Variants of a minibinder against an extradiol dioxygenase LigA domain protein

The target was the extradiol ring-cleavage dioxygenase LigAB LigA subunit domain-containing protein from Pseudomonadota.

Target sequence: MSRRDLEKFLFRFDKEPDLQAAFAEAPEKAFAAFDLSEAEVAVLAARDVATLYEWGLHPLLIRNFAGTVGVRYVGEYRRRGLT

Starting minibinder sequence: SGGKRLTLADLDAMYAQVSNARSAEDVIEIVRRNGLLESRSISPDAVFMGVAAYSLATLDLADGKINFETFRDRIREAVRDFRRYLRQALEALQ

Modelled complex:
């Protein structure tokens, strides 16, 4: 239920330079229009992409977020187990 | 039965059709008629971006969180994103 706004945030974050700039300045400024839980806010502010994967967010959304905020993306290196 | 493989031209036509829509119902019918939701592509990213955008926008519209103009704009964005990922995949094949 609460993951819907997290997914929406990640989706809009990739497309909106103003949202990206707000996050870079102070993460809480980027969250104002989204109904995010305290845990979701903490995970996003910490750039914790591993938890986003554990929560089941789509890998493309995580990869785009990671690329924008400058953190390591782990999903591609696990492809060996997919085949 | 497989879904329709949308070409770049199909997506350009869909973008134009959505731009001319007069209501949210028109937009929904354009998306359905063009086969966006059951589309197939050499780019799975294109399909995800298009379908996710449509799903999120239709839920927000149904919840009263966005109006017709915002909904139309979100669907045009979705079609443009689909096109972008598809074009990138086609270029990678060359």
């Amino acid at each position: 239920m609460s993951r819907r706004d997290l997914e929406k945030f990640l989706f809009r974050f990739d497309k909106e330079p103003d949202l990206q700039a707000a996050f870079a300045e102070a993460p809480e400024k980027a969250f104002a229009a989204f109904d995010l839980s305290e845990a979701e806010v903490a995970v996003l502010a910490a750039r914790d992409v591993a938890t986003l994967y554990e929560w089941g967010l789509h890998p493309l959304l995580i990869r785009n977020f990671a690329g924008t905020v400058g953190v390591r993306y782990v999903g591609e290196y696990r492809r060996r187990g997919l085949t | 039965s497989g879904g329709k493989r949308l070409t770049l031209a199909d997506l350009d036509a869909m973008y134009a059709q959505v731009s001319n829509a007069r209501s949210a119902e028109d937009v929904i019918e354009i998306v359905r008629r063009n086969g966006l939701l059951e589309s197939r592509s050499i780019s799975p990213d294109a399909v995800f971006m298009g379908v996710a955008a449509y799903s999120l926008a239709t839920l927000d519209l149904a919840d009263g969180k966005i109006n017709f103009e915002t909904f139309r704009d979100r669907i045009r964005e979705a079609v443009r994103d689909f096109r972008r990922y598809l074009r990138q995949a086609l270029e990678a094949l060359q």

All structures, and every gain, loss or lack of change described here, were computed rather than measured.

The first variant, p.Asp45Leu in binder helix 3, ranked lower than the starting design, which served as the running best. Asp45 had rested against target Leu60. Although leucine might seem a natural partner for that hydrophobic residue, the variant could not be placed reliably on the target, so its contacts were unknown.

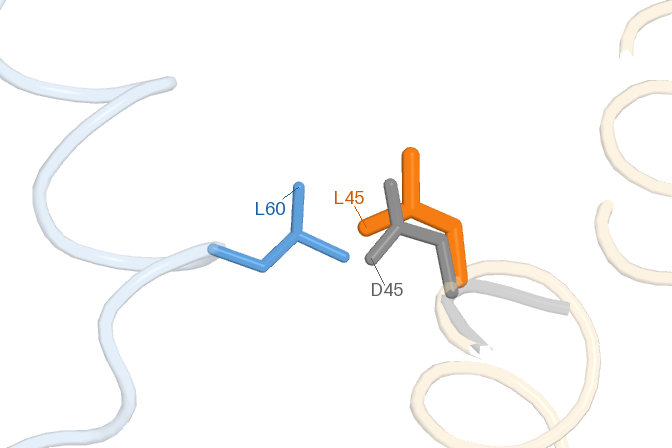
The p.Asp45Leu variant laid onto the earlier design's pose, with the old side chain in gray, the new one in orange and target Leu60 in blue. Dashes in these pictures mark polar contacts in a single prediction; some don't hold up in repeat predictions, and the text doesn't count them.

In a binder loop, p.Lys65Tyr reduced predicted binding. Lys65 had sat near the like charges of target Arg4 and Lys8. Tyrosine removed the binder's charge there, but the modelled complex was uncertain, and the original contacts did not explain the loss.

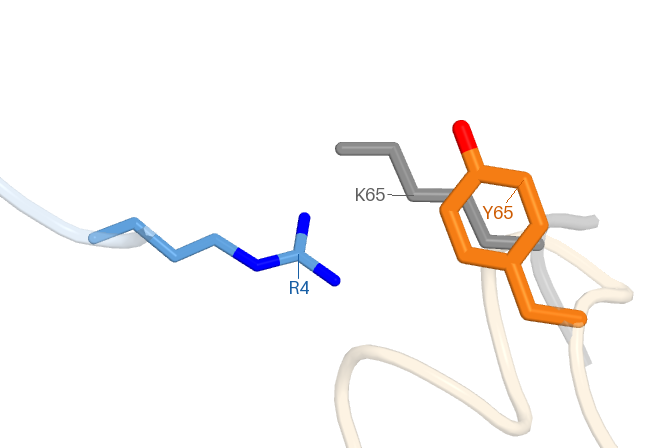
Close-up of p.Lys65Tyr with target Arg4.

With p.Phe48Asn in helix 3, predicted affinity was lower. The phenylalanine ring had lain against target His58 and Leu61. No dependable arrangement emerged for the variant, but a small polar amide would probably cover those residues less well than an aromatic ring.

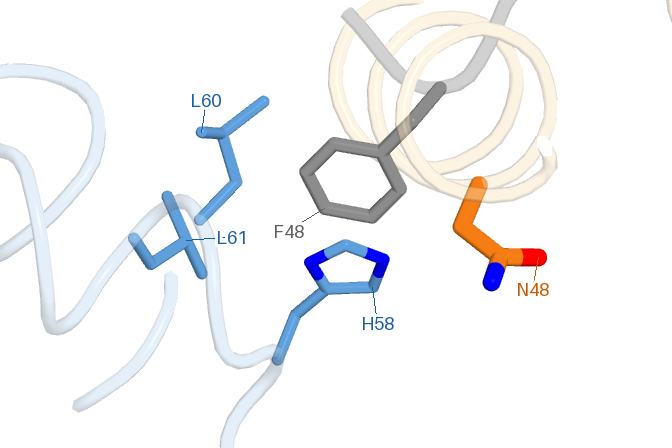
The p.Phe48Asn edit beside target His58, Leu60 and Leu61.

The helix 4 edit p.Tyr85Lys scored below the running best. Tyr85 had touched target Leu60, whereas the position of the lysine variant on the target was unresolved. A flexible, charged chain was plausibly a poor substitute for a flat ring against leucine.

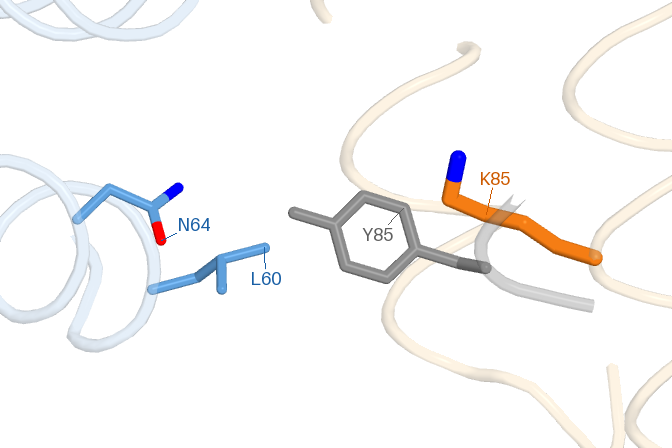
Close-up of p.Tyr85Lys with target Leu60 and Asn64.

Predicted binding was weaker for p.Lys65Leu, and the model did not settle on a binding mode. Both an aromatic and an aliphatic replacement had now ranked lower despite removing the like charge near target Arg4 and Lys8. The loop may have tolerated hydrophobic side chains poorly, although the contacts could not establish this.

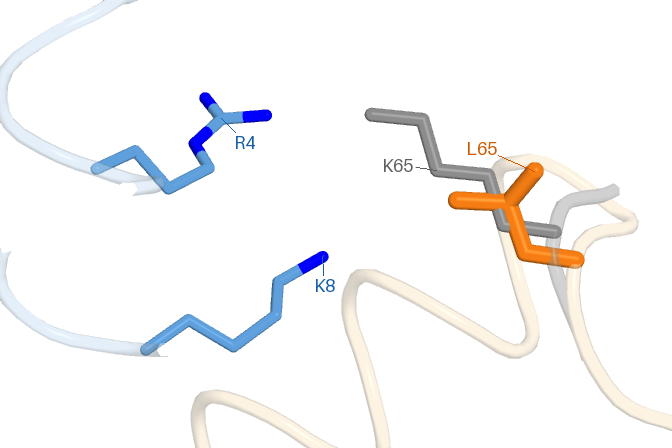
The p.Lys65Leu edit with target Arg4 and Lys8.

The variant p.Phe48His ranked lower than the running best. It gave no trustworthy complex to compare with the packing of Phe48 against target His58 and Leu61. Histidine keeps an aromatic ring but is smaller and more polar, which suggested that aromaticity alone was insufficient here.

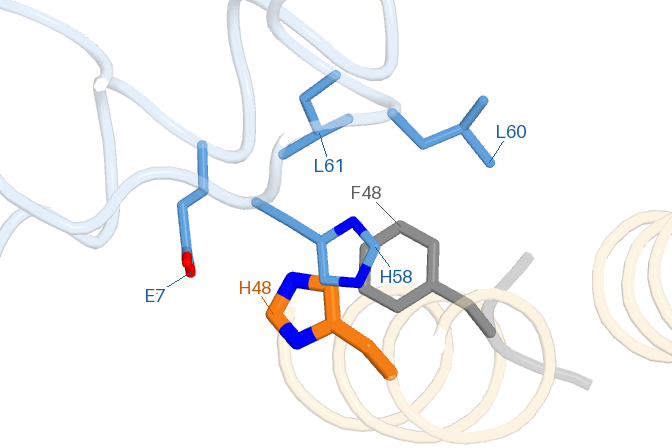
View of p.Phe48His with target Glu7, His58, Leu60 and Leu61.

For p.Tyr85Leu, predicted affinity was lower. Leucine could in principle have preserved the hydrophobic contact with target Leu60, but the variant's placement was too uncertain to tell. Taken with the lysine result, this hinted that the reach, ring or hydroxyl of tyrosine mattered.

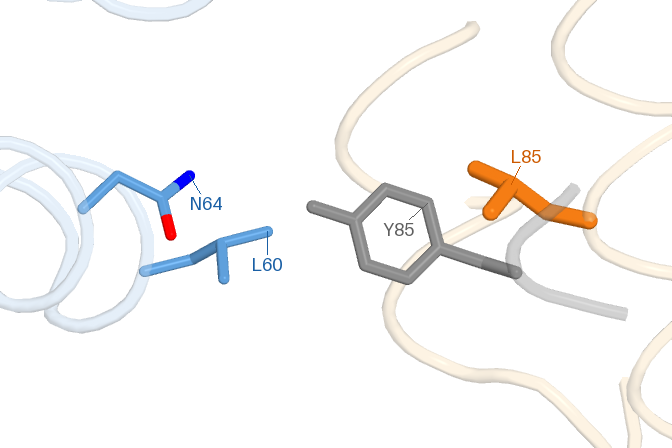
Close-up of p.Tyr85Leu with target Leu60 and Asn64.

Also in helix 4, p.Glu77Gln reduced predicted binding. Glu77 had formed a salt bridge with target Arg12 and leaned against target Lys15. Glutamine has nearly the same shape without the charge, so the loss was probably electrostatic, though no reliable structure was available to confirm it.

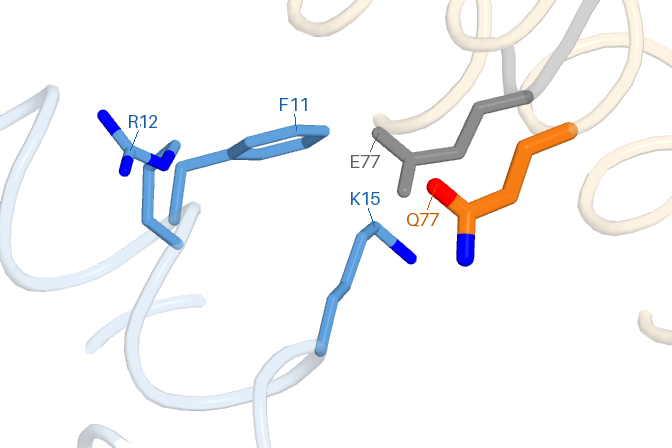
The p.Glu77Gln edit with target Phe11, Arg12 and Lys15.

At the same position, p.Glu77Trp scored below the running best and likewise left the complex poorly defined. The large indole apparently could not make up for the missing carboxylate beside target Arg12 and Lys15. None of the edits so far was carried forward.

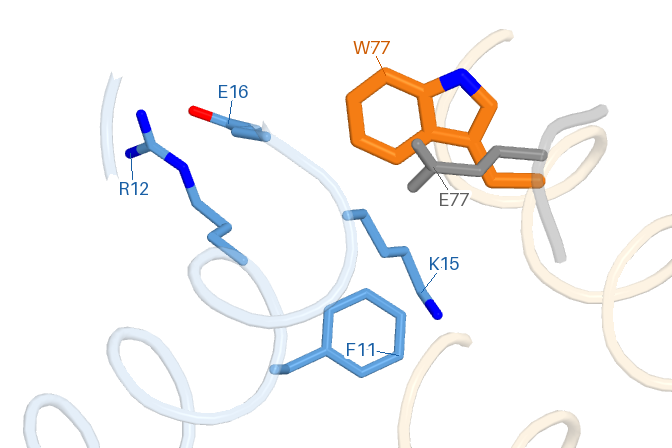
View of p.Glu77Trp with target Phe11, Arg12, Lys15 and Glu16.

The helix 3 edit p.Leu56Phe improved predicted binding. Leu56 had contacted target Lys8 and Phe11, and phenylalanine kept both while also reaching target Glu7. Elsewhere, binder Asp45 gained a salt bridge with target Arg63. The broader ring probably fitted this stretch of target helix better, since even charged side chains offer nonpolar stems to lie against. This variant became the running best.

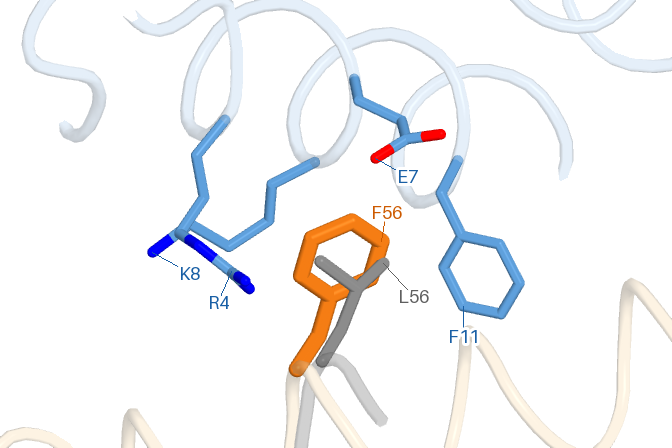
Close-up of p.Leu56Phe with target Arg4, Glu7, Lys8 and Phe11.

On that background, p.Asp45Glu ranked far lower. Asp45 had both touched target Leu60 and paired with target Arg63, while the glutamate variant could not be positioned with confidence. Because the charge was conserved, the extra methylene was a likely cause. Together with the leucine result, this pointed to a preference for a short acidic side chain.

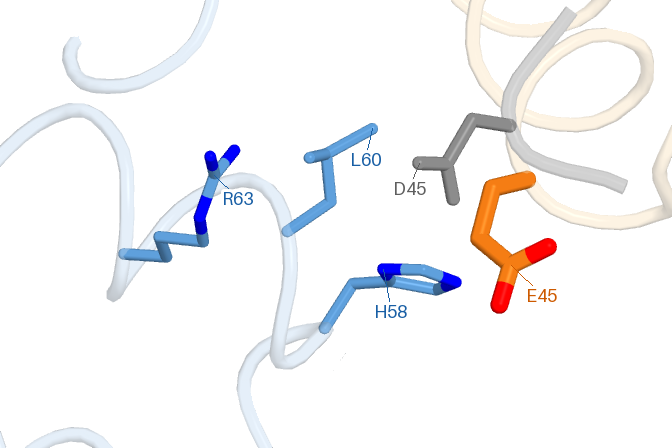
The p.Asp45Glu edit with target His58, Leu60 and Arg63.

Predicted binding was essentially unchanged by p.Ser55Asn in helix 3. Neither serine nor asparagine made a persistent contact with the target, consistent with a neutral exchange between small polar residues. The running best kept Ser55.

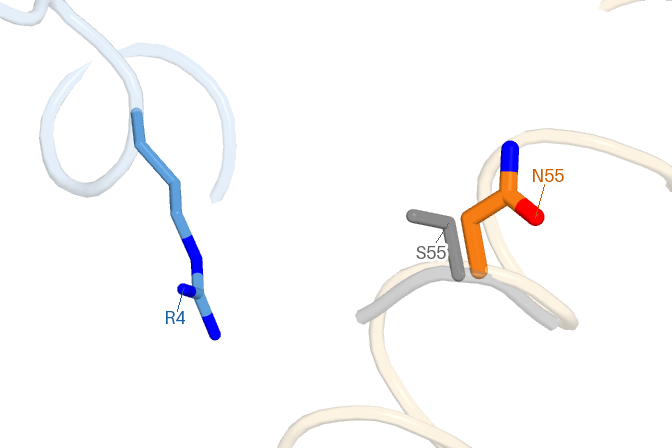
View of p.Ser55Asn with target Arg4.

With p.Leu59Glu, one turn further along helix 3, predicted affinity was higher. Leucine had only rested against target Arg4, whereas glutamate formed salt bridges with target Arg4 and Lys8. Target Arg4 also gained a hydrogen bond with binder Ser55 and a contact with binder Phe56, although the salt bridge between binder Glu77 and target Arg12 was lost. Matching the charge of this basic patch seemed to outweigh that loss, and the edit joined p.Leu56Phe in the running best.

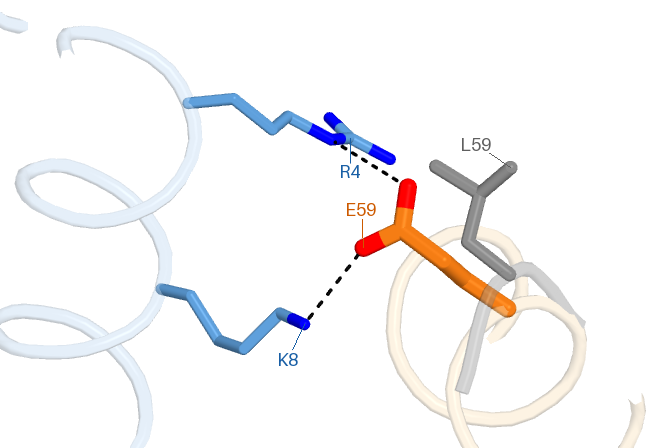
Close-up of p.Leu59Glu with target Arg4 and Lys8.

The variant p.Phe48Ser scored below the new running best. Serine exchanged the ring's packing against target His58 and Leu61 for a hydrogen bond to that histidine. Binder Met49 now touched target His58, and binder Glu77 regained its salt bridge with target Arg12. These additions apparently did not compensate for the lost nonpolar surface.

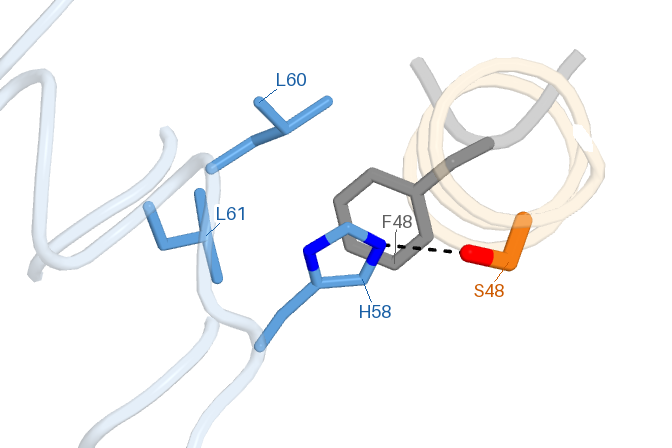
The p.Phe48Ser edit with target His58, Leu60 and Leu61.

Predicted binding was far weaker with p.Ala53Leu in helix 3. Alanine had sat against target Phe11, and leucine retained that contact while extending to target Lys15. Touching more of the target therefore did not mean a better fit. The branched side chain may have crowded Phe11 or held the helices apart.

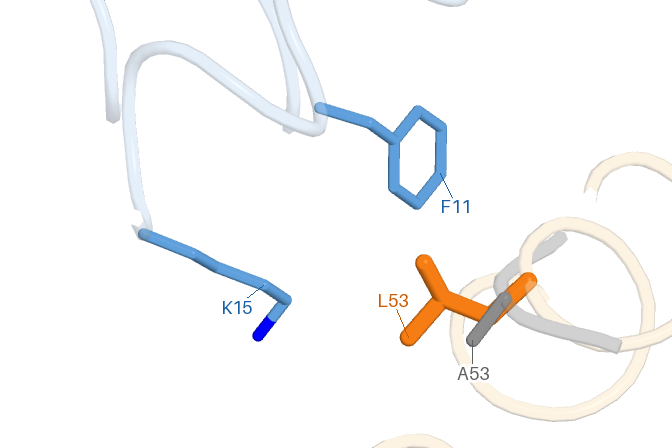
View of p.Ala53Leu with target Phe11 and Lys15.

The edit p.Phe48Leu lowered predicted affinity. Leucine still met target His58, but it contacted target Leu60 in place of Leu61. Asparagine, histidine, serine and leucine had each ranked below phenylalanine, suggesting that this site favored a side chain that was at once large, flat and nonpolar.

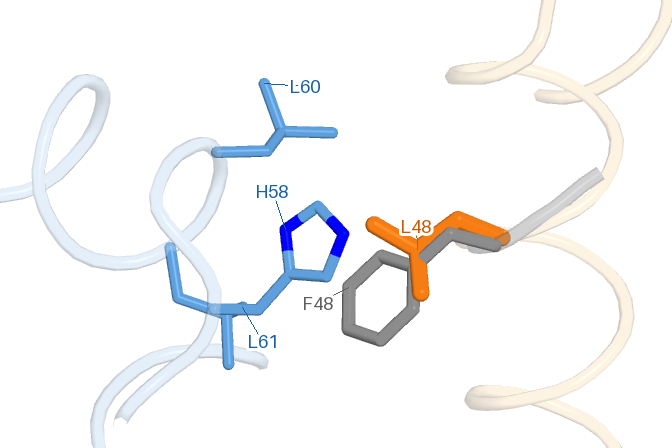
Close-up of p.Phe48Leu with target His58, Leu60 and Leu61.

When p.Tyr85Lys was repeated, now in a binder carrying Phe56 and Glu59, it again ranked lower. This time the complex could be interpreted: the tyrosine's contact with target Leu60 was gone, and lysine found no lasting partner on the target. That supported lost packing as the explanation, and Tyr85 was retained.

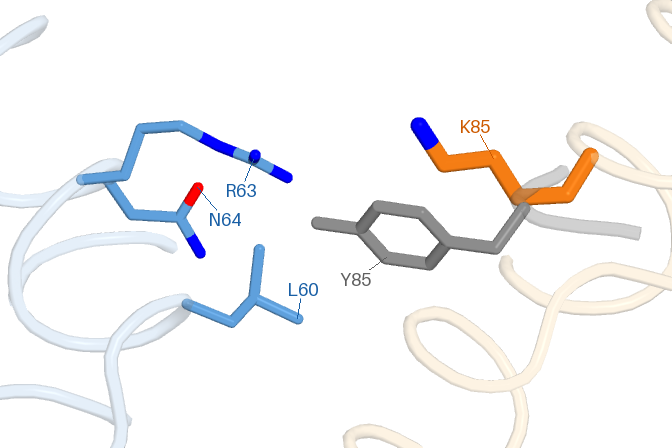
The p.Tyr85Lys edit with target Leu60, Arg63 and Asn64.

With p.Ala53Gly, predicted binding was far stronger. Alanine's methyl group had pressed against target Phe11, whereas glycine only grazed it, and binder Glu77 recovered its salt bridge with target Arg12. Glycine usually costs helix stability, but the order of glycine above alanine above leucine suggested that room for the target's ring mattered more here. The edit was carried into the running best.

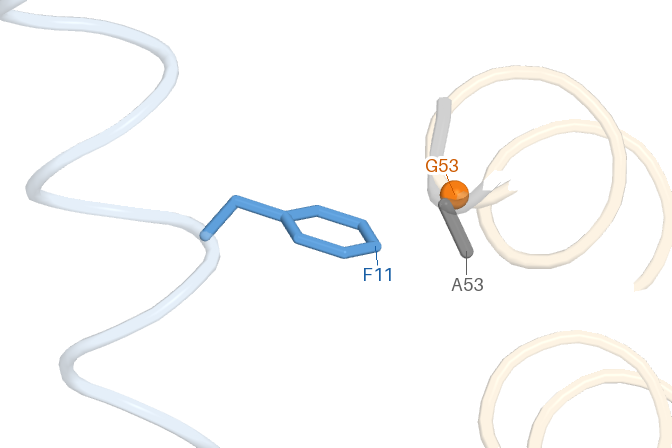
Close-up of p.Ala53Gly with target Phe11.

The best design overall combined p.Ala53Gly, p.Leu56Phe and p.Leu59Glu. It ranked far higher than the starting design, and its interface was predicted with confidence.

Final sequence: SGGKRLTLADLDAMYAQVSNARSAEDVIEIVRRNGLLESRSISPDAVFMGVAGYSFATEDLADGKINFETFRDRIREAVRDFRRYLRQALEALQ

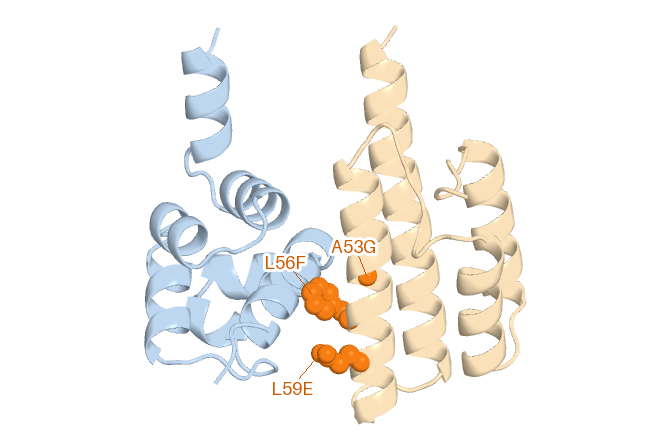
The whole final complex, with the target in pale blue, the binder in pale orange and the side chains that differ from the start as orange spheres.

Overall, the predictions favored a binder that surrounded target Phe11 without crowding it. Binder Met49, Ala52 and Phe56 in helix 3 contacted that ring, with phenylalanine preferred over leucine at position 56 and glycine preferred at position 53. At the patch formed by target His58, Leu60 and Leu61, they favored the aromatic side chains of binder Phe48 and Tyr85, the latter also hydrogen bonding to target Asn64 in the final model.

Opposite the target's basic residues, the predictions favored acids. Binder Asp45 paired with target Arg63, binder Glu59 with target Arg4 and Lys8, and binder Glu77 with target Arg12. Binder Asp60 and Asp81 also formed salt bridges, with target Lys8 and Lys15 respectively, although neither was varied. The changes to avoid, by predicted ranking, were above all added bulk at binder position 53 and a longer acid at position 45, followed by replacing the rings at 48 and 85, removing the charge at 45 or 77, and putting a hydrophobic residue in place of the loop's Lys65.